# An antibody Fv meets a TonB-like protein

The starting design is an antibody Fv modelled against a TonB-like protein from Flavobacterium. All structures and outcomes here are computed for the binding interface, not measured.

Target: MGAVIPPNSMQEGTFKYNIIYNSTDLDVLPVPENGMKKFYAFFSKNYIVPKAREEFRGRCFIIFVIEKDGSLSNFNIVKNSPKEIGEEAIRVLKTSPNWIPGKLKDRIVRSSYVLPITIK

Starting design: VH: EVKLLESGGGLVKPGGSLKLSCTASGINISLSYMSWVRQIPEKRLEWVASIINEEWIIYPDSVAGRFTISRDNVRNILYLQMSSLRSEDTALYYCARGGSFRYWGQGTLVTVSS VL: DIVMTQAAFSNPVTLGTSASISCRSTKSLLDEYGNTNLYWYLQKPGQSPQLLIYQVSLLASGVPNRFSSSGSGTDFTLRISRVEAEDVGVYYCAQSLLNRSTFGGGTKLEIK

Modelled complex:
Amino acid sequence: MGAVIPPNSMQEGTFKYNIIYNSTDLDVLPVPENGMKKFYAFFSKNYIVPKAREEFRGRCFIIFVIEKDGSLSNFNIVKNSPKEIGEEAIRVLKTSPNWIPGKLKDRIVRSSYVLPITIK
Amino acid sequence: EVKLLESGGGLVKPGGSLKLSCTASGINISLSYMSWVRQIPEKRLEWVASIINEEWIIYPDSVAGRFTISRDNVRNILYLQMSSLRSEDTALYYCARGGSFRYWGQGTLVTVSS
Amino acid sequence: DIVMTQAAFSNPVTLGTSASISCRSTKSLLDEYGNTNLYWYLQKPGQSPQLLIYQVSLLASGVPNRFSSSGSGTDFTLRISRVEAEDVGVYYCAQSLLNRSTFGGGTKLEIK
Repeated sequence: MGAVIPPNSMQEGTFKYNIIYNSTDLDVLPVPENGMKKFYAFFSKNYIVPKAREEFRGRCFIIFVIEKDGSLSNFNIVKNSPKEIGEEAIRVLKTSPNWIPGKLKDRIVRSSYVLPITIK
Repeated sequence: EVKLLESGGGLVKPGGSLKLSCTASGINISLSYMSWVRQIPEKRLEWVASIINEEWIIYPDSVAGRFTISRDNVRNILYLQMSSLRSEDTALYYCARGGSFRYWGQGTLVTVSS
Repeated sequence: DIVMTQAAFSNPVTLGTSASISCRSTKSLLDEYGNTNLYWYLQKPGQSPQLLIYQVSLLASGVPNRFSSSGSGTDFTLRISRVEAEDVGVYYCAQSLLNRSTFGGGTKLEIK
């Protein structure tokens, strides 16, 4: 016996296996709504260096999904980035203004984005 | 119909410099991940530079500090400034679009030889 | 850097039969979203490389569905069903984790 799916939601609400493209494979890159320069300014203004790691210098990589509506989701810390540094980056990213989603063959798509964060 | 056309290759002595150009049409390079990939004749392909935006430029260790990727978004031209050239930099240099390298130019040959 | 390894030549194949080309990486190419960042290219004689497959399983535009790719982690296979004369060339695998692409040495497809 299958699950009952409301008629109006069947095309949108039942698609759990939407492809997540790598953003660097897209025809048009996703970008923050007001551009990368203002995005990094926003990030720098809101980022609070964790007290436990205030001596850290280097790079942290965060991967996340830019959804078709421009919201950001599914945040993860990539590689051996320090946990505290990455967790604070994710906290700030969750408050990000919307991004403009990327496109492949003129279609708006979900995509994953690797963001390098440099401390110092 | 995307077209990428490289130019600026030639013969240069070790230690010299050369600037490659890639004229793009059918895409807006300011909205694209753009790359340079080189191919040593009949051998391996090697990625050598990418620009996502002016704030995010990436190089492999083999060329870091010697090559500079840049672009003119108004004229839709991608550049590769190469300096401190070595014999191992001899290759056909392609302009390519995207992390998947979906579109490629024809390449421009750079020969570094004394 | 992640090293991609391919044999220089495939086993020769008869037109109309299947061919397989292997590729191995020194590190897993799987990301947090279940995507595997593996790519396949064909360089036909005298031409620039052309993208065949991205993210292991996604065909590039205009590539016939007789091309497919499989594999996980570090071992990958490109399969060509019903090989045609136009499939002759060198096949490259590549990875692009953290946008730092590296290519295999290429495998030349041979027809009997």

Numbering is sequential along each chain rather than by an antibody scheme. Binder residues carry VH or VL; unmarked residues belong to the target.

Both chains gather around the target's stretch from Ile20 to Asp27, where VH Arg97 forms a salt bridge with Asp27. Elsewhere, VH Trp56 rests on Val114 and Pro116, VH Glu55 meets Tyr40, and VL Tyr33 lies along the strand from Ile63 to Val65. Each step modifies the reference, meaning the best design so far, and is compared with it.

## Around the target's Ile20 to Thr24

Problem 1. Do aspartate in place of VH Tyr33 and valine in place of VL Gln55 together loosen the binder's hold?

Solution. Yes, the predicted hold is far weaker. In the reference, VH Tyr33 leans on Thr24, while VL Gln55 touches Tyr21 and hydrogen-bonds to the Asn22 backbone. The variant cannot be placed reliably. Losing the ring or the amide could be responsible, but this step cannot separate them.

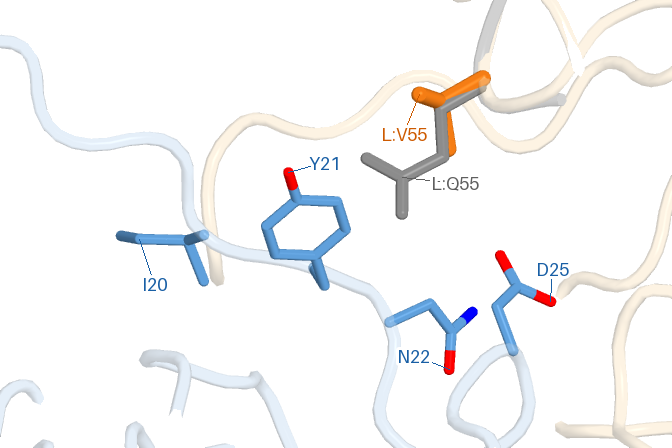
Valine in place of VL Gln55, overlaid on the earlier pose, with the old side chain gray, the new one orange and target Ile20, Tyr21, Asn22 and Asp25 blue. Throughout, dashed lines are the polar contacts of just the one model drawn; a bond that most other predictions lack is treated as absent in the text.

Problem 2. Predict which way isoleucine in place of VL Asn35, in CDR-L1, shifts affinity.

Solution. Upward; predicted affinity rises, and this becomes the reference. The asparagine hydrogen-bonds to the Ile20 backbone, whereas isoleucine nestles against Ile20 and Tyr21. Nonpolar contact probably pays better here than that bond, although the binder's overall position also shifts.

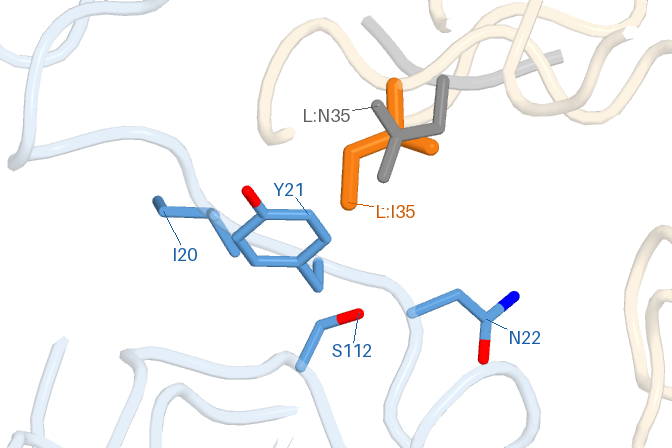
Isoleucine in place of VL Asn35, beside target Ile20, Tyr21, Asn22 and Ser112.

## The VH loops

Problem 3. Indicate whether glycine in place of VH Asn53, in CDR-H2, raises, lowers or preserves binding.

Solution. It lowers predicted binding sharply. The asparagine only grazes Met36 and Tyr113, yet without it no dependable binding arrangement emerges. The contacts do not explain this; perhaps glycine makes the loop too flexible.

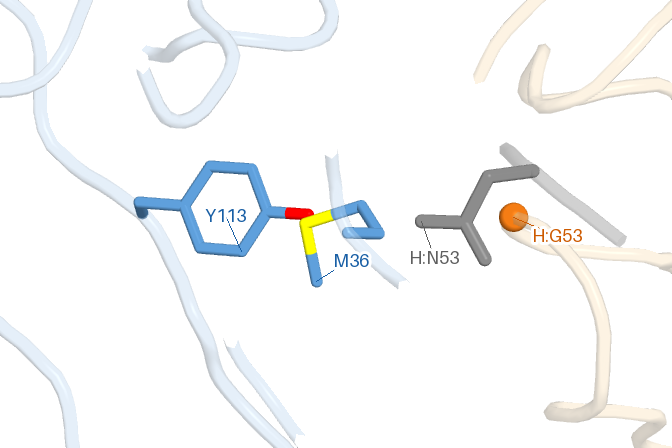
Glycine in place of VH Asn53, near target Met36 and Tyr113.

Problem 4. Does lysine in place of VH Gly99, in CDR-H3, weaken the hold?

Solution. Yes, the modelled hold is greatly reduced. The glycine's backbone hydrogen-bonds to that of Thr24, while the lysine variant has no convincing placement. Such a close approach may leave little room for a long, charged side chain.

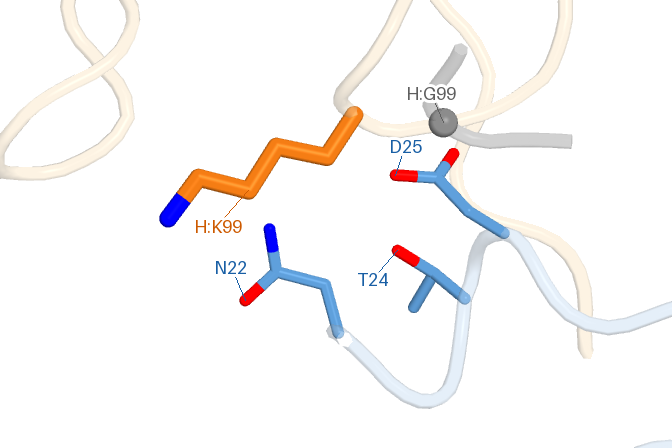
Lysine in place of VH Gly99, beside target Asn22, Thr24 and Asp25.

Problem 5. In which direction does threonine in place of VH Ile52, in CDR-H2, move affinity?

Solution. Neither; predicted affinity is about the same, and the reference stays. Either residue merely brushes Leu29, which suggests little depends on this side chain. Contacts gained elsewhere, VH Trp56 with Leu115 and VL Glu32 with Asn76, bring no clear benefit.

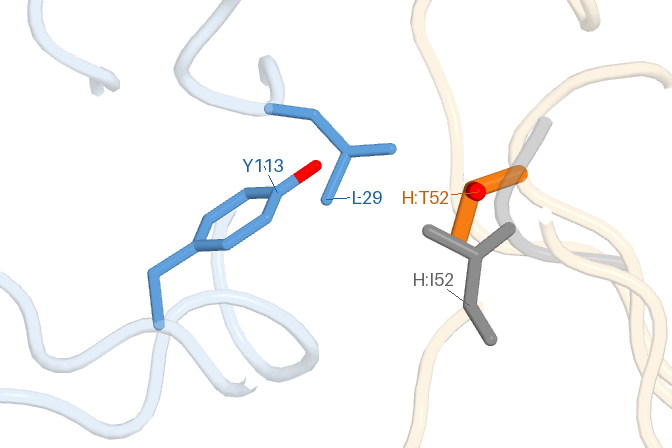
Threonine in place of VH Ile52, near target Leu29 and Tyr113.

## The VL face

Problem 6. Do glycine in place of VL Tyr54 and aspartate in place of VL Ser57 raise, lower or preserve binding?

Solution. They lower predicted binding. The framework tyrosine rests against Tyr21, whereas glycine keeps no consistent contact. In CDR-L2, the serine skims Ile5, Ser9 and Met10, and the aspartate forms a salt bridge with Lys16. VH Tyr33 also loses touch with Leu29. The bridge apparently cannot repay the lost packing, though neither change is tested alone.

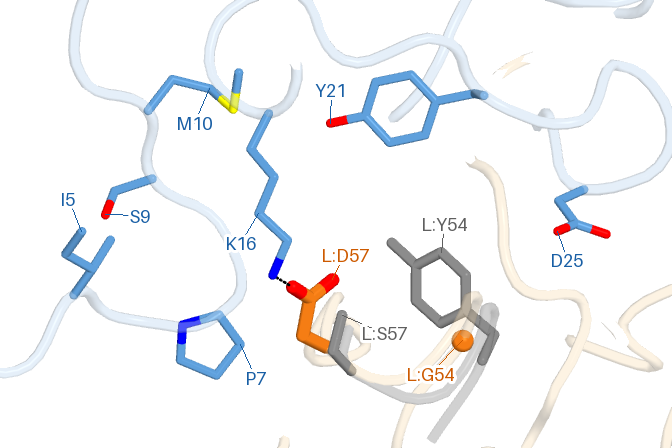
Glycine in place of VL Tyr54 and aspartate in place of VL Ser57, with target Ile5, Ser9, Met10, Lys16 and Tyr21.

Problem 7. Is the hold reduced by aspartate in place of VL Tyr39, in CDR-L1?

Solution. Yes, the computed hold is much weaker. The tyrosine both touches and hydrogen-bonds to Asp25, and the variant finds no trustworthy position. Aspartate is probably too short to do the same job, and it would face a like charge.

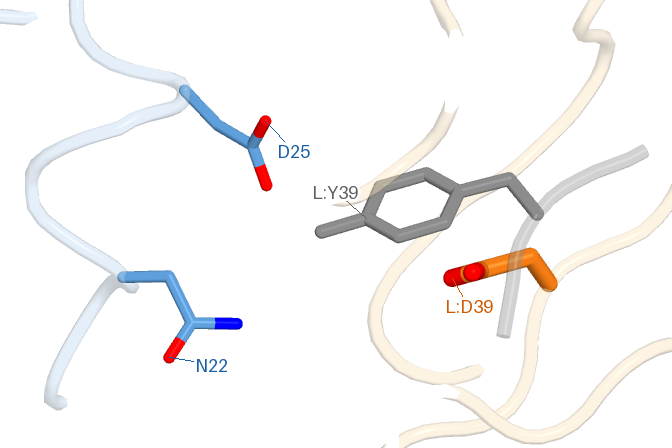
Aspartate in place of VL Tyr39, near target Asn22 and Asp25.

Problem 8. Predict how affinity shifts with glutamate in place of VL Ile35.

Solution. Downward; predicted affinity drops steeply. Isoleucine covers Ile20 and Tyr21, but with glutamate the binder's placement becomes uncertain. A carboxylate is costly to strip of water, which plausibly makes it a poor partner for this greasy patch.

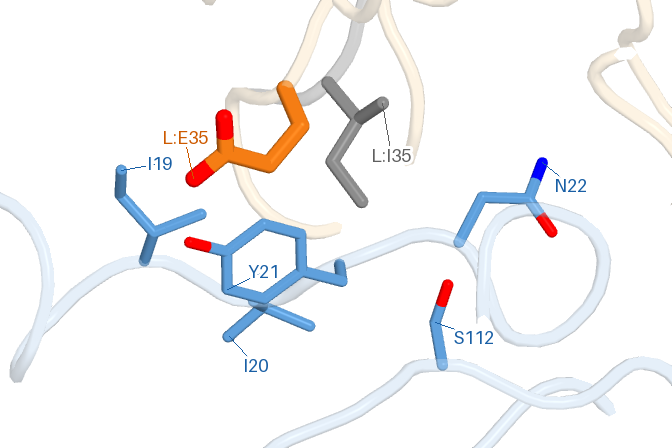
Glutamate in place of VL Ile35, among target Ile19, Ile20, Tyr21, Asn22 and Ser112.

## VH and the target's helices

Problem 9. Indicate whether tyrosine in place of VH Glu55, in CDR-H2, raises, lowers or preserves binding.

Solution. It raises predicted binding greatly, and this becomes the reference. Glutamate meets only Tyr40, while tyrosine spreads across Met36, Lys37 and Tyr40. A broad ring likely suits this helical face, where even lysine offers a hydrocarbon stem. Elsewhere, VL Glu32 gains contact with Ile63 and Asn76, VL Leu98 reaches Phe61, and VL Tyr33 loses a hydrogen bond to Asn76.

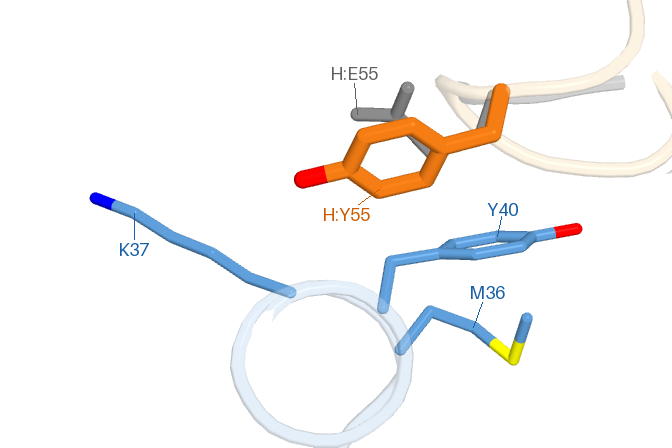
Tyrosine in place of VH Glu55, beside target Met36, Lys37 and Tyr40.

Problem 10. Does arginine in place of VH Gly99 loosen the hold?

Solution. Yes, the predicted hold is far weaker. In this reference the glycine only grazes Thr24. Arginine presses on Asn22 and Thr24, and its backbone hydrogen-bonds to Thr24 and Asp25. However, VH Arg97 trades its salt bridge with Asp27 for a bond to that residue's backbone, VH Tyr55 loses Lys37, and VL Glu32 loses Ile63. As with lysine, a long positive side chain here seems to disturb the wider fit.

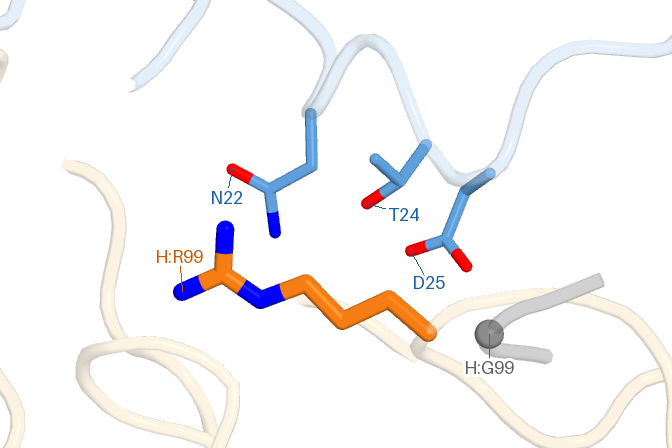
Arginine in place of VH Gly99, beside target Asn22, Thr24 and Asp25.

Problem 11. Which way does affinity move with lysine in place of VH Leu31, in CDR-H1?

Solution. Neither way; expected affinity is essentially unchanged, so the reference stays. Leucine skims Leu29, lysine skims Val28 and Leu29, and VL Leu58 picks up Met10. The position probably lies at the rim, where a charge can stay in water.

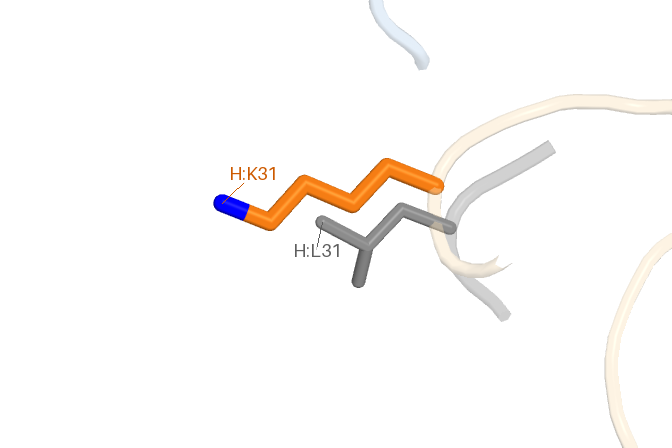
Lysine in place of VH Leu31, with no target residue close enough to draw.

## CDR-L1 and the target's strands

Problem 12. Do lysine in place of VH Tyr55 and tryptophan in place of VL Tyr33 raise, lower or preserve binding?

Solution. They lower modelled binding severely. In the reference, VH Tyr55 covers Met36, Lys37 and Tyr40. VL Tyr33 lies against Ile63, Phe64, Val65, Asn74 and Ser112, hydrogen-bonding to the backbones of Ile63, Phe64 and Asn74. No credible complex emerges for the variant. Lysine might be repelled by Lys37, or tryptophan might be too bulky; the blame cannot be assigned.

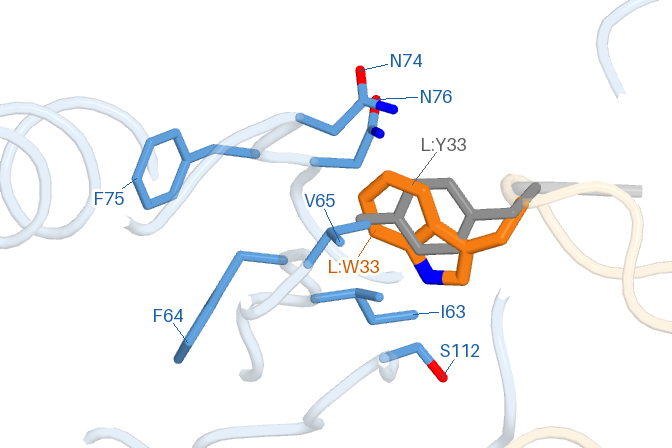
Tryptophan in place of VL Tyr33, among target Ile63, Phe64, Val65, Asn74 and Ser112.

Problem 13. Do asparagine in place of VL Asp31 and leucine in place of VL Tyr33 reduce the hold?

Solution. No, the predicted hold becomes firmer, and both changes enter the reference. Aspartate hardly reaches Ile63 and Ser112, whereas asparagine settles onto Ile63. Leucine keeps the tyrosine's packing partners without its hydrogen bonds. VH Arg97 adds packing against Asp27 and a bond to its backbone, VL Tyr39 bonds to Asn22, and VL Glu32 loses Ile63. Less charge and a compact nonpolar side chain may suit this hydrophobic strand, but the credit belongs to the pair.

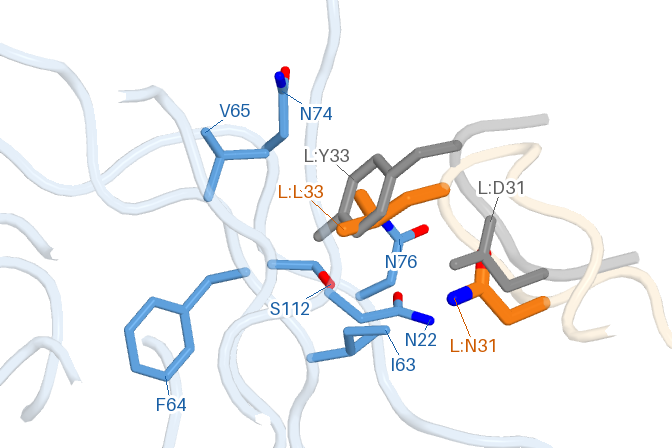
Asparagine in place of VL Asp31 and leucine in place of VL Tyr33, with target Ile63, Phe64, Val65, Asn74 and Ser112.

Problem 14. Predict the direction in which histidine in place of VL Ile35 shifts affinity.

Solution. Neither direction; predicted affinity is about level, and isoleucine stays. Both side chains rest on Ile20. VH Arg102 gains a salt bridge with Glu12, VL Tyr54 touches Glu12, and VL Asn37 leans on Asn22. Meanwhile VL Leu33 loses Phe64, and VL Tyr39 loses its bond to Asn22. These shifts may cancel, and a mostly uncharged ring seems able to stand in for isoleucine.

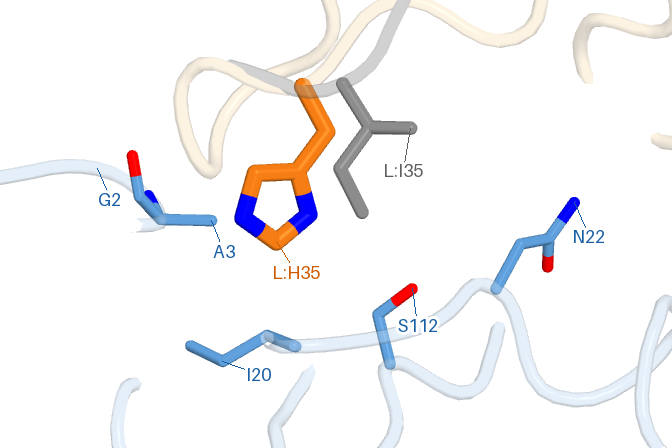
Histidine in place of VL Ile35, near target Gly2, Ala3, Ile20, Asn22 and Ser112.

## The whole interface

The best design, from step 13, carries VH Tyr55, VL Asn31, VL Leu33 and VL Ile35. It is predicted to bind far better than the start, and its interface is modelled with confidence.

Final design: VH: EVKLLESGGGLVKPGGSLKLSCTASGINISLSYMSWVRQIPEKRLEWVASIINEYWIIYPDSVAGRFTISRDNVRNILYLQMSSLRSEDTALYYCARGGSFRYWGQGTLVTVSS VL: DIVMTQAAFSNPVTLGTSASISCRSTKSLLNELGITNLYWYLQKPGQSPQLLIYQVSLLASGVPNRFSSSGSGTDFTLRISRVEAEDVGVYYCAQSLLNRSTFGGGTKLEIK

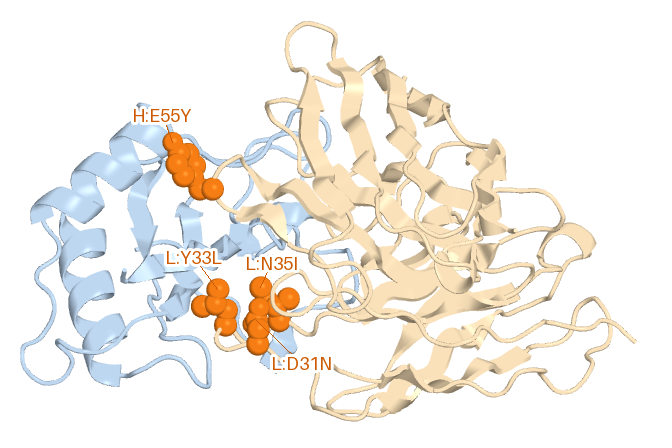
The final complex, with the target pale blue, the binder pale orange and side chains that differ from the start as orange spheres.

What does this target want? The predictions favor a polar center, with VH Arg97 paired with Asp27, VL Tyr39 bonded to Asn22 and Asp25, and tiny VH Gly99 against Thr24. Around it they favor uncharged packing: an aromatic ring at VH 55 on the Met36 helix, isoleucine or histidine at VL 35 on Ile20, and VL Asn31 together with VL Leu33 along the Ile63 strand. VH Tyr33, VL Tyr54 and VL Gln55 look worth keeping, though each is replaced only in a paired change. VH Trp56 also supplies packing but goes untested, while VH 31 and VH 52 tolerate the changes tried.

The predictions disfavor acidic residues at VL 35 and VL 39, long positive side chains at VH 99, and glycine at VH 53. They also caution against trusting a new salt bridge or extra contact before checking what the rest of the interface gives up.